Design review: a minibinder for bacterial ribosomal protein uL18

The starting design was a 71-residue helical minibinder that sat with its second and third helices against the C-terminal region of uL18, a protein of the large subunit of the bacterial ribosome.

Target: MRKQERKTMQARGRRVARVRAKVKGTEQRPRLTVARSLRHISAQLIDDAAGKTLVSASDRDVKAAKGAKPAEVAREVGKEIAKRAIEKNIQYAVFDRRDKKYHGRVKAVADGAREGGLIF

Starting design: GEEEELYPLSERLKEMFTRMVMEEMRRRGISLKNKYKVFQIARRILRRYGISSPRAIWRVVNGVSEIAAAQ

The predicted pose of the binder on its target:
């Protein structure tokens, strides 16, 4: 009786290759995460304990100068999410880089959020 | 250590800045419920005194909120 032969799958170990020390946000210190695509950038402050996005902002929410560079737009998105956070009395965040480098547009969002008053 | 770098705002300094922010908001006719404006005014006032720490700014903002809520 051959058991099913291949239940084998050493699948397990590979799946944990991702970010294992994943940052976890709370209501008082939500997780600031940045999502970007080829043409758009947005940010969210997430309360992971409640499973809820507390505030968000995107490039569609900001007024950037015509011809503004992508990093300049990203910085304004950071300022906007900080403004929305302040309106909800959110002072702190924990920055979530996931597997992205802290560079380019992602860094610009974080810089704008700090300039806007978020502490992280 | 606690280092707000500058010497954490003493309670007297926090109270002084809180009053300054409230007076400026009144002079501009802006509601103290507009937290973003309170933050911007607090940041501007503290900057004139060489204080740019977000934690110090937030202490003053919280001070304004406490006084506004006590009324």
């Amino acid at each position: 009786m051959r058991k099913q032969e291949r239940k084998t799958m050493q699948a397990r170990g590979r799946r944990v290759a991702r970010v294992r020390a994943k940052v976890k946000g709370t209501e008082q210190r939500p997780r600031l995460t940045v999502a970007r695509s080829l043409r758009h950038i947005s940010a969210q402050l997430i309360d992971d304990a409640a499973g809820k996005t507390l505030v968000s902002a995107s490039d569609r929410d900001v007024k950037a100068a015509k011809g503004a560079k992508p990093a300049e737009v990203a910085r304004e998105v950071g300022k906007e999410i900080a403004k929305r956070a302040i309106e909800k009395n959110i002072q702190y965040a924990v920055f979530d880089r996931r597997d992205k480098k802290y560079h380019g547009r992602v860094k610009a969002v974080a810089d704008g959020a700090r300039e806007g008053g978020l502490i992280f | 250590g606690e280092e707000e770098e500058l010497y954490p705002l003493s309670e007297r300094l926090k109270e002084m800045f809180t009053r300054m922010v409230m007076e400026e908001m009144r002079r501009r006719g802006i509601s103290l419920k507009n937290k973003y404006k309170v933050f911007q005014i607090a940041r501007r006032i503290l900057r004139r005194y060489g204080i740019s720490s977000p934690r110090a700014i937030w202490r003053v903002v919280n001070g304004v909120s406490e006084i506004a809520a006590a009324q």

From binder helix 2, K35, Y36 and F39 gathered around target I86, while R43 reached the backbone of target E115. From helix 3, P54, R55 and W58 lay against target I119, and N62 hydrogen-bonded to target Q91. All structures and outcomes here were predicted by computation, and none was checked by experiment. Each candidate was made by substituting binder residues in the working design, the best one up to that point.

1. The first candidate combined K35->M and F39->D in helix 2. Both original residues touched target I86, and F39 also covered target G117. The pair sharply impaired predicted binding, and no reliable pose emerged. A charged aspartate was probably a poor replacement for a ring on this nonpolar patch, though its effect could not be separated from the methionine's.

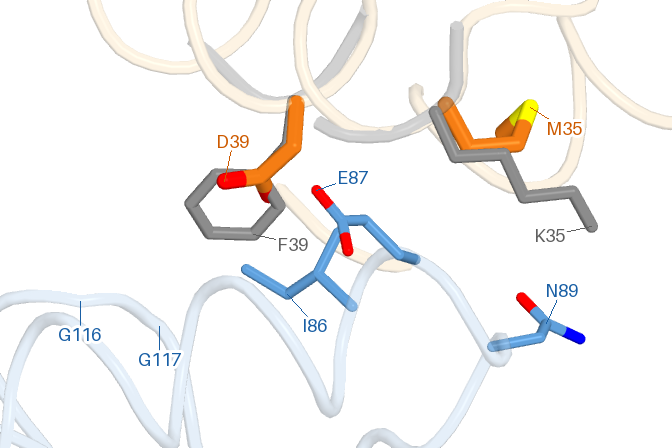
K35->M and F39->D laid onto the earlier pose near target I86 and G117, with old side chains gray, new ones orange and target residues blue. Each close-up shows one of several predicted models, with close polar atoms joined by dashes; the text counts only contacts that most of the models share.

2. Y36->H and F39->H replaced the rings resting on target K83 and I86, and on I86 and G117, respectively. I'd call the pair a heavy loss for predicted binding. The binder could not be placed with confidence, perhaps because histidine, although aromatic, was too small and polar to cover I86.

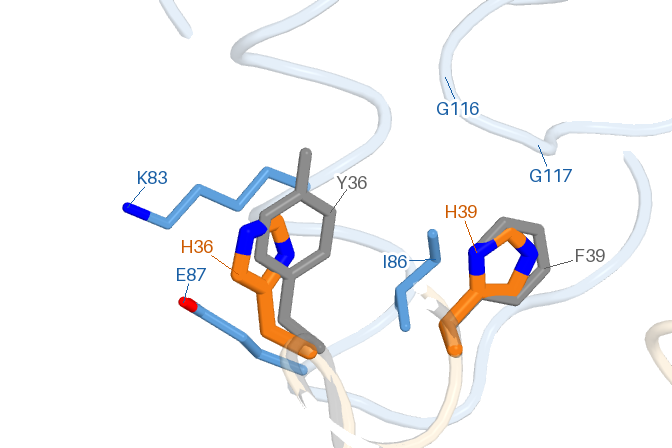
Y36->H and F39->H laid onto the earlier pose near target K83, I86 and G117.

3. R43->N came with W58->V. R43 had hydrogen-bonded to the target's E115 backbone, while W58 had contacted target I86, Q91 and I119 and hydrogen-bonded to the G117 backbone. In the model, these substitutions appeared to leave the binder far worse at binding, with no dependable pose. Asparagine may have lacked the reach, and valine offered neither the indole's broad face nor its NH donor.

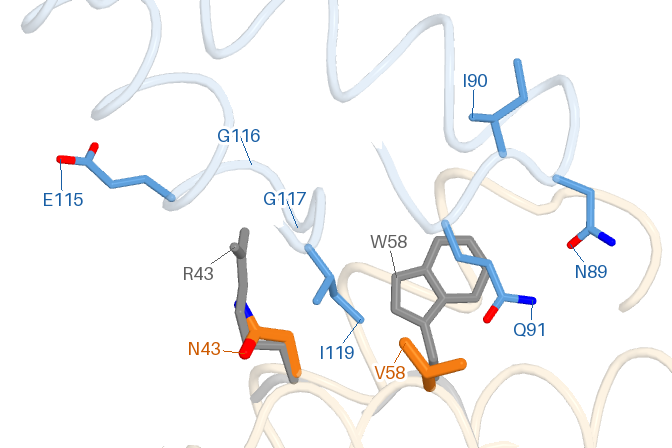
W58->V and R43->N laid onto the earlier pose near target Q91, E115, G117 and I119.

4. P54->H and W58->N changed helix 3, where both original residues met target I119. What they did, basically, was cut predicted binding severely, leaving the placement uncertain. Asparagine can donate a hydrogen bond, but it probably could not replace the tryptophan's nonpolar surface. The histidine's share was unknown.

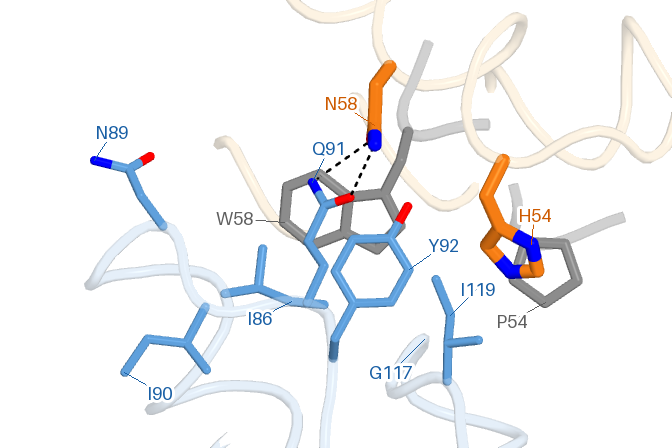
W58->N and P54->H with target I86, Q91, G117 and I119.

5. K35->G removed a side chain lying on target I86, and R43->N shortened the one reaching target E115. This pair plainly impaired predicted binding and gave no trustworthy pose. Glycine may also have loosened the helix. The loss was smaller than in candidate 3, which shared R43->N, suggesting that K35->G cost less than W58->V.

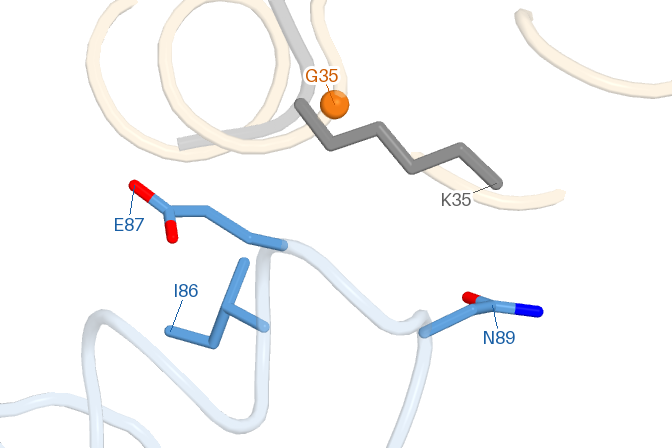
K35->G with target I86, E87 and N89.

6. Y36->E and F39->M exchanged the helix 2 rings beside target I86 for flexible chains. I'd call this a loser for predicted binding, by a wide margin. No convincing complex formed. Glutamate might have paired with target K83, and methionine remained hydrophobic, but together they apparently could not stand in for the rings.

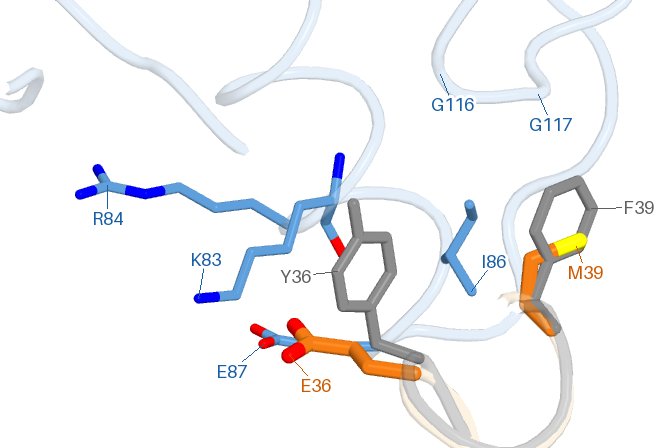
Y36->E and F39->M laid onto the earlier pose near target K83, I86 and G117.

7. R43->I and W58->R altered the residues that hydrogen-bonded to the target backbone at E115 and G117. The modelled binder appeared much worse at binding, and its position was unresolved. Isoleucine's side chain cannot donate a hydrogen bond, and arginine likely brought an unwelcome charge between target I86 and I119.

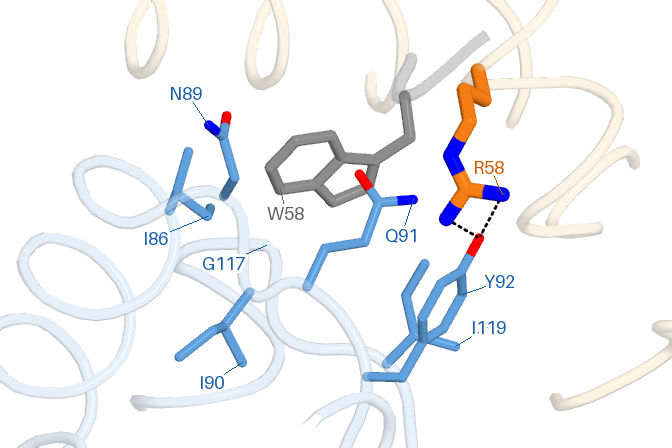
W58->R with target I86, Q91, G117 and I119.

8. Y36->D was paired with P54->V. The tyrosine had leaned on target K83 and I86, and the proline on target I119. The net effect was a steep fall in predicted binding, with no credible pose. Valine kept position 54 nonpolar, so the lost ring was a plausible cause, although removing proline could also have disturbed the start of helix 3.

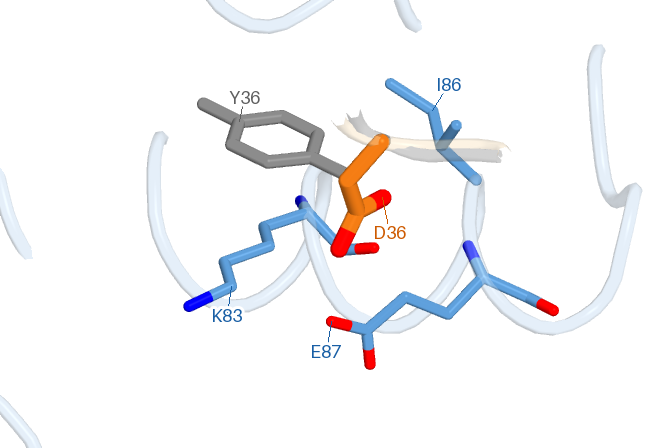
Y36->D laid onto the earlier pose near target K83, I86 and E87.

9. Y36->E and R43->D put acids where the binder had touched target K83 and I86 and the E115 backbone. They greatly impaired predicted binding, and the new contacts could not be read reliably. Besides the loss of the ring, aspartate could not donate to a backbone carbonyl and may have been repelled by the E115 side chain.

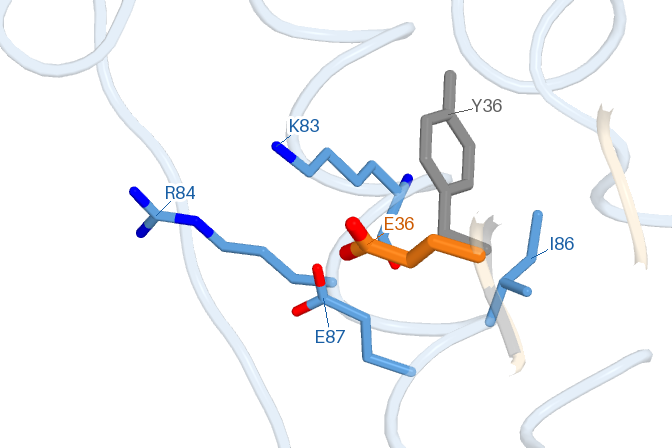
Y36->E laid onto the earlier pose near target K83, R84, I86 and E87.

10. K35->R and P54->N replaced residues resting on target I86 and I119, respectively. I'd call this a big winner for predicted binding, and it became the working design. R35 kept the I86 contact and added packing and a hydrogen bond with target N89. N54 hydrogen-bonded to the backbone of target R114 and L118 while lying against G117 and I119. Both seemed to satisfy exposed polar groups without giving up packing, so neither could take sole credit.

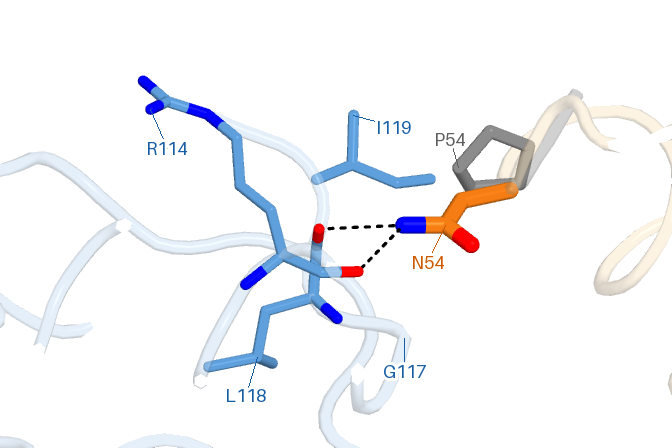
P54->N with target R114, G117, L118 and I119.

11. N54->R and W58->R changed the residues bonded to the target backbone at R114, L118 and G117. In the model, the binder came out far poorer at binding than the new working design and had no settled pose. Long, charged side chains probably fitted badly against this backbone, and target R114 may have repelled them.

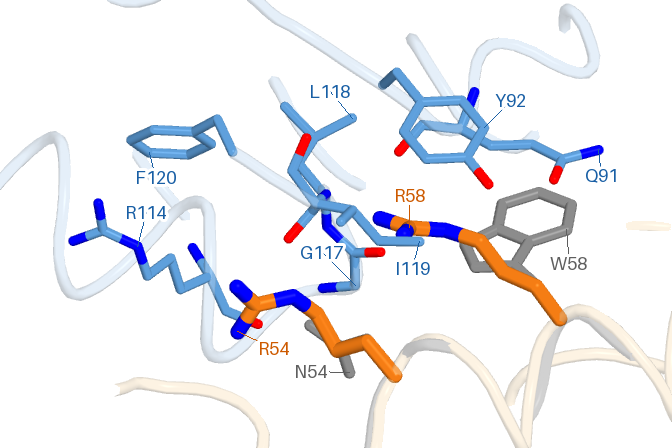
W58->R and N54->R laid onto the earlier pose near target Q91, R114, G117, L118 and I119.

12. F39->W enlarged the ring on target I86 and G117, while N54->F replaced the amide bonded to target R114 and L118. In short, they reduced predicted binding drastically. No reliable placement was found. Phenylalanine could not make the asparagine's side-chain hydrogen bonds, and either larger residue may have crowded the interface.

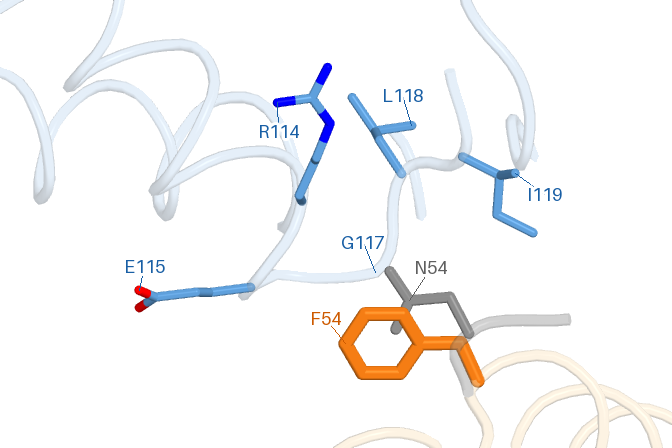
N54->F with target R114, G117, L118 and I119.

13. F39->S and R55->K changed residues touching target I86 and G117, and target I119, respectively. The combination badly impaired predicted binding and left the pose in doubt. Lysine was the more conservative change, so I suspected the gap left by serine, though neither was tried alone.

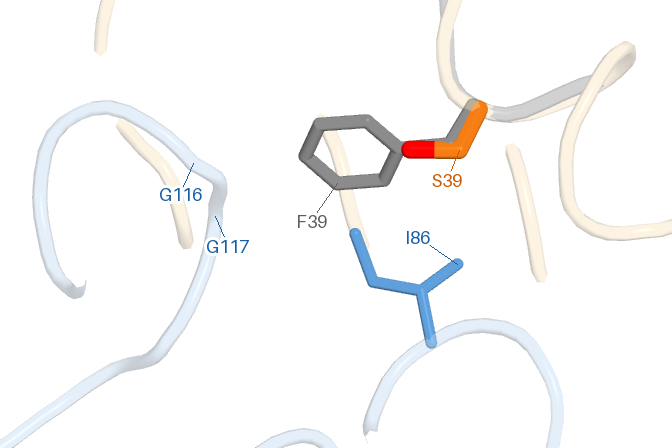
F39->S laid onto the earlier pose near target I86, G116 and G117.

14. Y7->E, in a binder loop, came with L13->M in helix 1. Neither original residue had a consistent target contact. I'd call the pair a clear gain for predicted binding, and both were carried forward. The new residues made no steady contact either, and binder N54 lost its packing against target I119. The contacts did not explain the improvement.

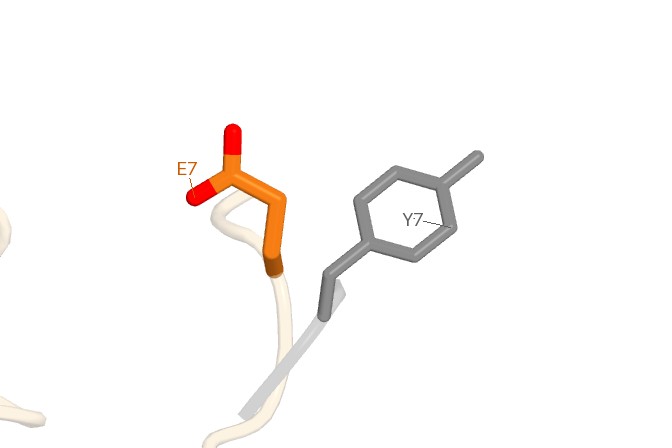
Y7->E, with no target residue near enough to be drawn.

15. R35->E was combined with W58->V. In the working design, R35 touched target E87 and N89 and hydrogen-bonded to N89, while W58 still spanned target I86, Q91 and I119. The model suggested a far weaker binder, with no dependable pose. An acid beside E87 was probably repelled, and valine again removed the indole.

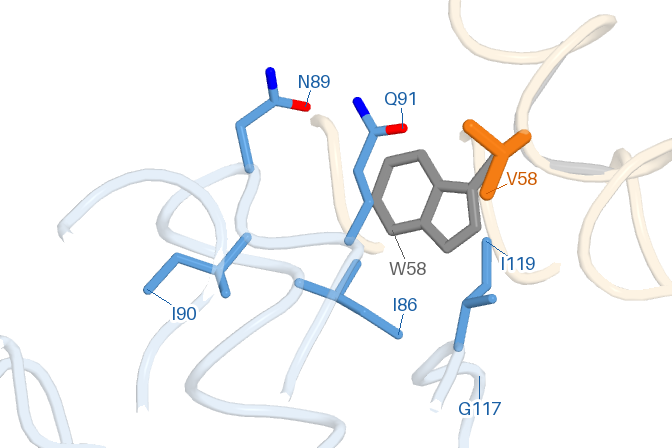
W58->V laid onto the earlier pose near target I86, Q91, G117 and I119.

16. E2->S and E3->L altered the binder's N-terminal loop, where E2 formed a salt bridge with target R114 and E3 grazed target I119. What they did, basically, was leave predicted binding about where it was, so they were not kept. Neither new residue held a target contact. Binder R35 traded packing on target E87 for a hydrogen bond to its backbone, and N54 regained target I119. The salt bridge appeared dispensable.

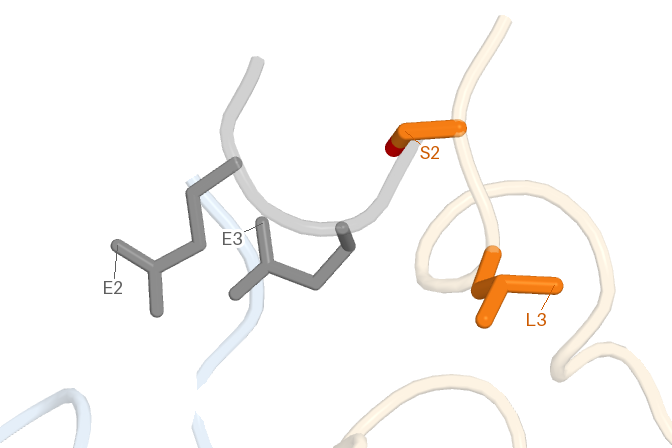
E2->S and E3->L, with the old binder laid onto the new pose and no target residue near enough to be drawn.

17. V38->A and R43->K both lay in helix 2. V38 had no lasting target contact, and R43 bonded to the target's E115 backbone. The pair improved predicted binding and joined the working design. K43 kept that hydrogen bond, and A38 made no steady contact. Binder R35 and N54 shifted as they had in the neutral candidate 16, so the contacts left the gain unexplained.

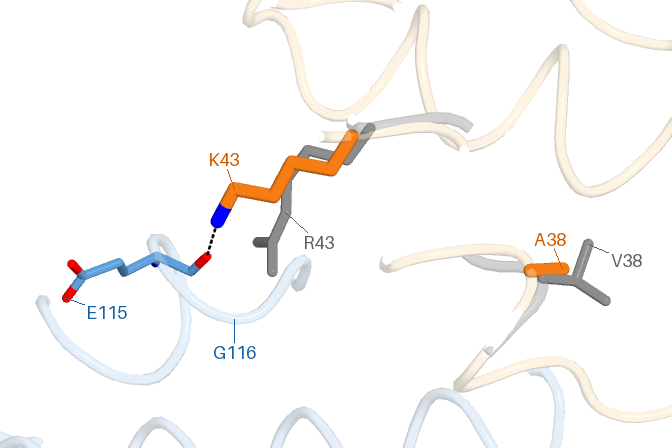
R43->K and V38->A with target E115 and G116.

18. Y36->W and R55->W placed tryptophans where the binder touched target K83 and I86, and target I119. I'd call this a major setback for predicted binding. W36 kept the tyrosine's partners, and W55 added target Y92 to I119. Binder R35, however, lost target I86 and the E87 backbone bond while gaining a hydrogen bond to N89. The extra bulk may have shifted the fit of helix 2.

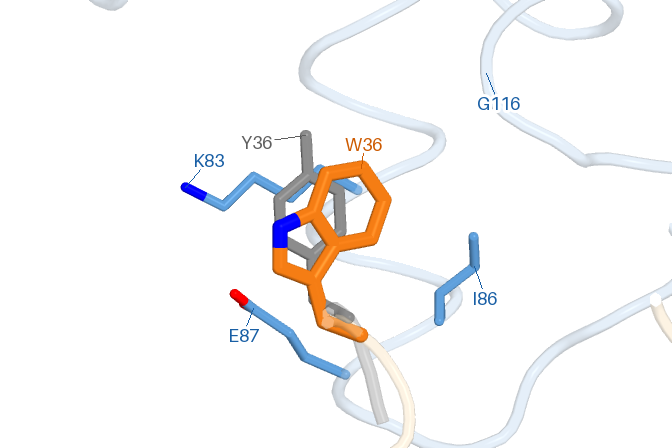
Y36->W with target K83, I86, E87 and G116.

19. R55->F and W58->Q changed neighbours on target I119, of which W58 also met target I86, Q91 and G117. In the model, they appeared to leave the binder far worse at binding. F55 moved to target Y92, and Q58 kept Q91 and the G117 hydrogen bond but lost both isoleucines. Binder F39 gained target G116, and R35 switched its hydrogen bond from target E87 to N89. Keeping the G117 bond apparently could not make up for the lost hydrophobic cover.

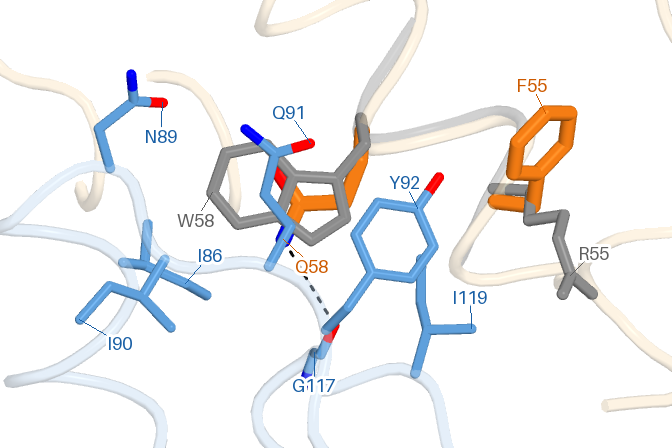
W58->Q and R55->F with target I86, Q91, Y92, G117 and I119.

The best design was candidate 17, which carried Y7->E, L13->M, K35->R, V38->A, R43->K and P54->N. It was predicted to bind far better than the starting design, and its interface was modelled with confidence.

Final design: GEEEELEPLSERMKEMFTRMVMEEMRRRGISLKNRYKAFQIAKRILRRYGISSNRAIWRVVNGVSEIAAAQ

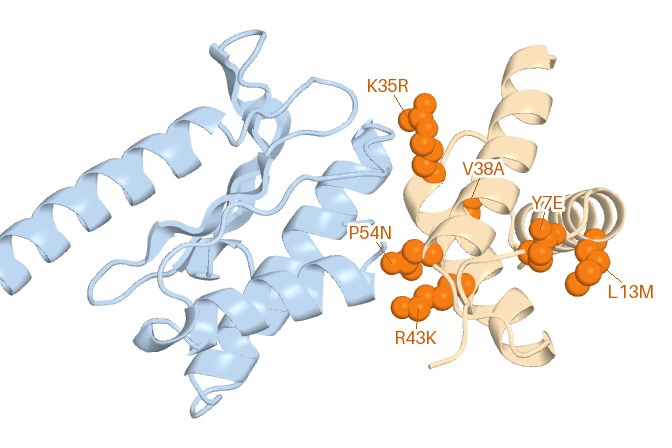
The whole final complex, with the target pale blue, the binder pale orange and the side chains that differ from the start as orange spheres.

The predictions favored a binder that covered target I86 and I119 with nonpolar surface and hydrogen-bonded to the exposed backbone from R114 to L118. Binder W58 did both, with Y36 and F39 supplying aromatic cover around I86 and R55 lying on I119. Every candidate that changed one of these four fared far worse, although always with a second substitution present.

Around that core, the predictions favored polar side chains of suitable reach: arginine at binder position 35 beside target E87 and N89, lysine or arginine at 43 for the E115 backbone, and a compact asparagine at 54 for the R114 and L118 backbone. Binder N62 held target Q91 but was never varied. The predictions went against candidates with acids on the contact face of helix 2, smaller or charged replacements for the core rings, or extra bulk at 36, 39, 54 and 55. Substitutions away from the interface could also help predicted binding, for reasons the contacts did not reveal.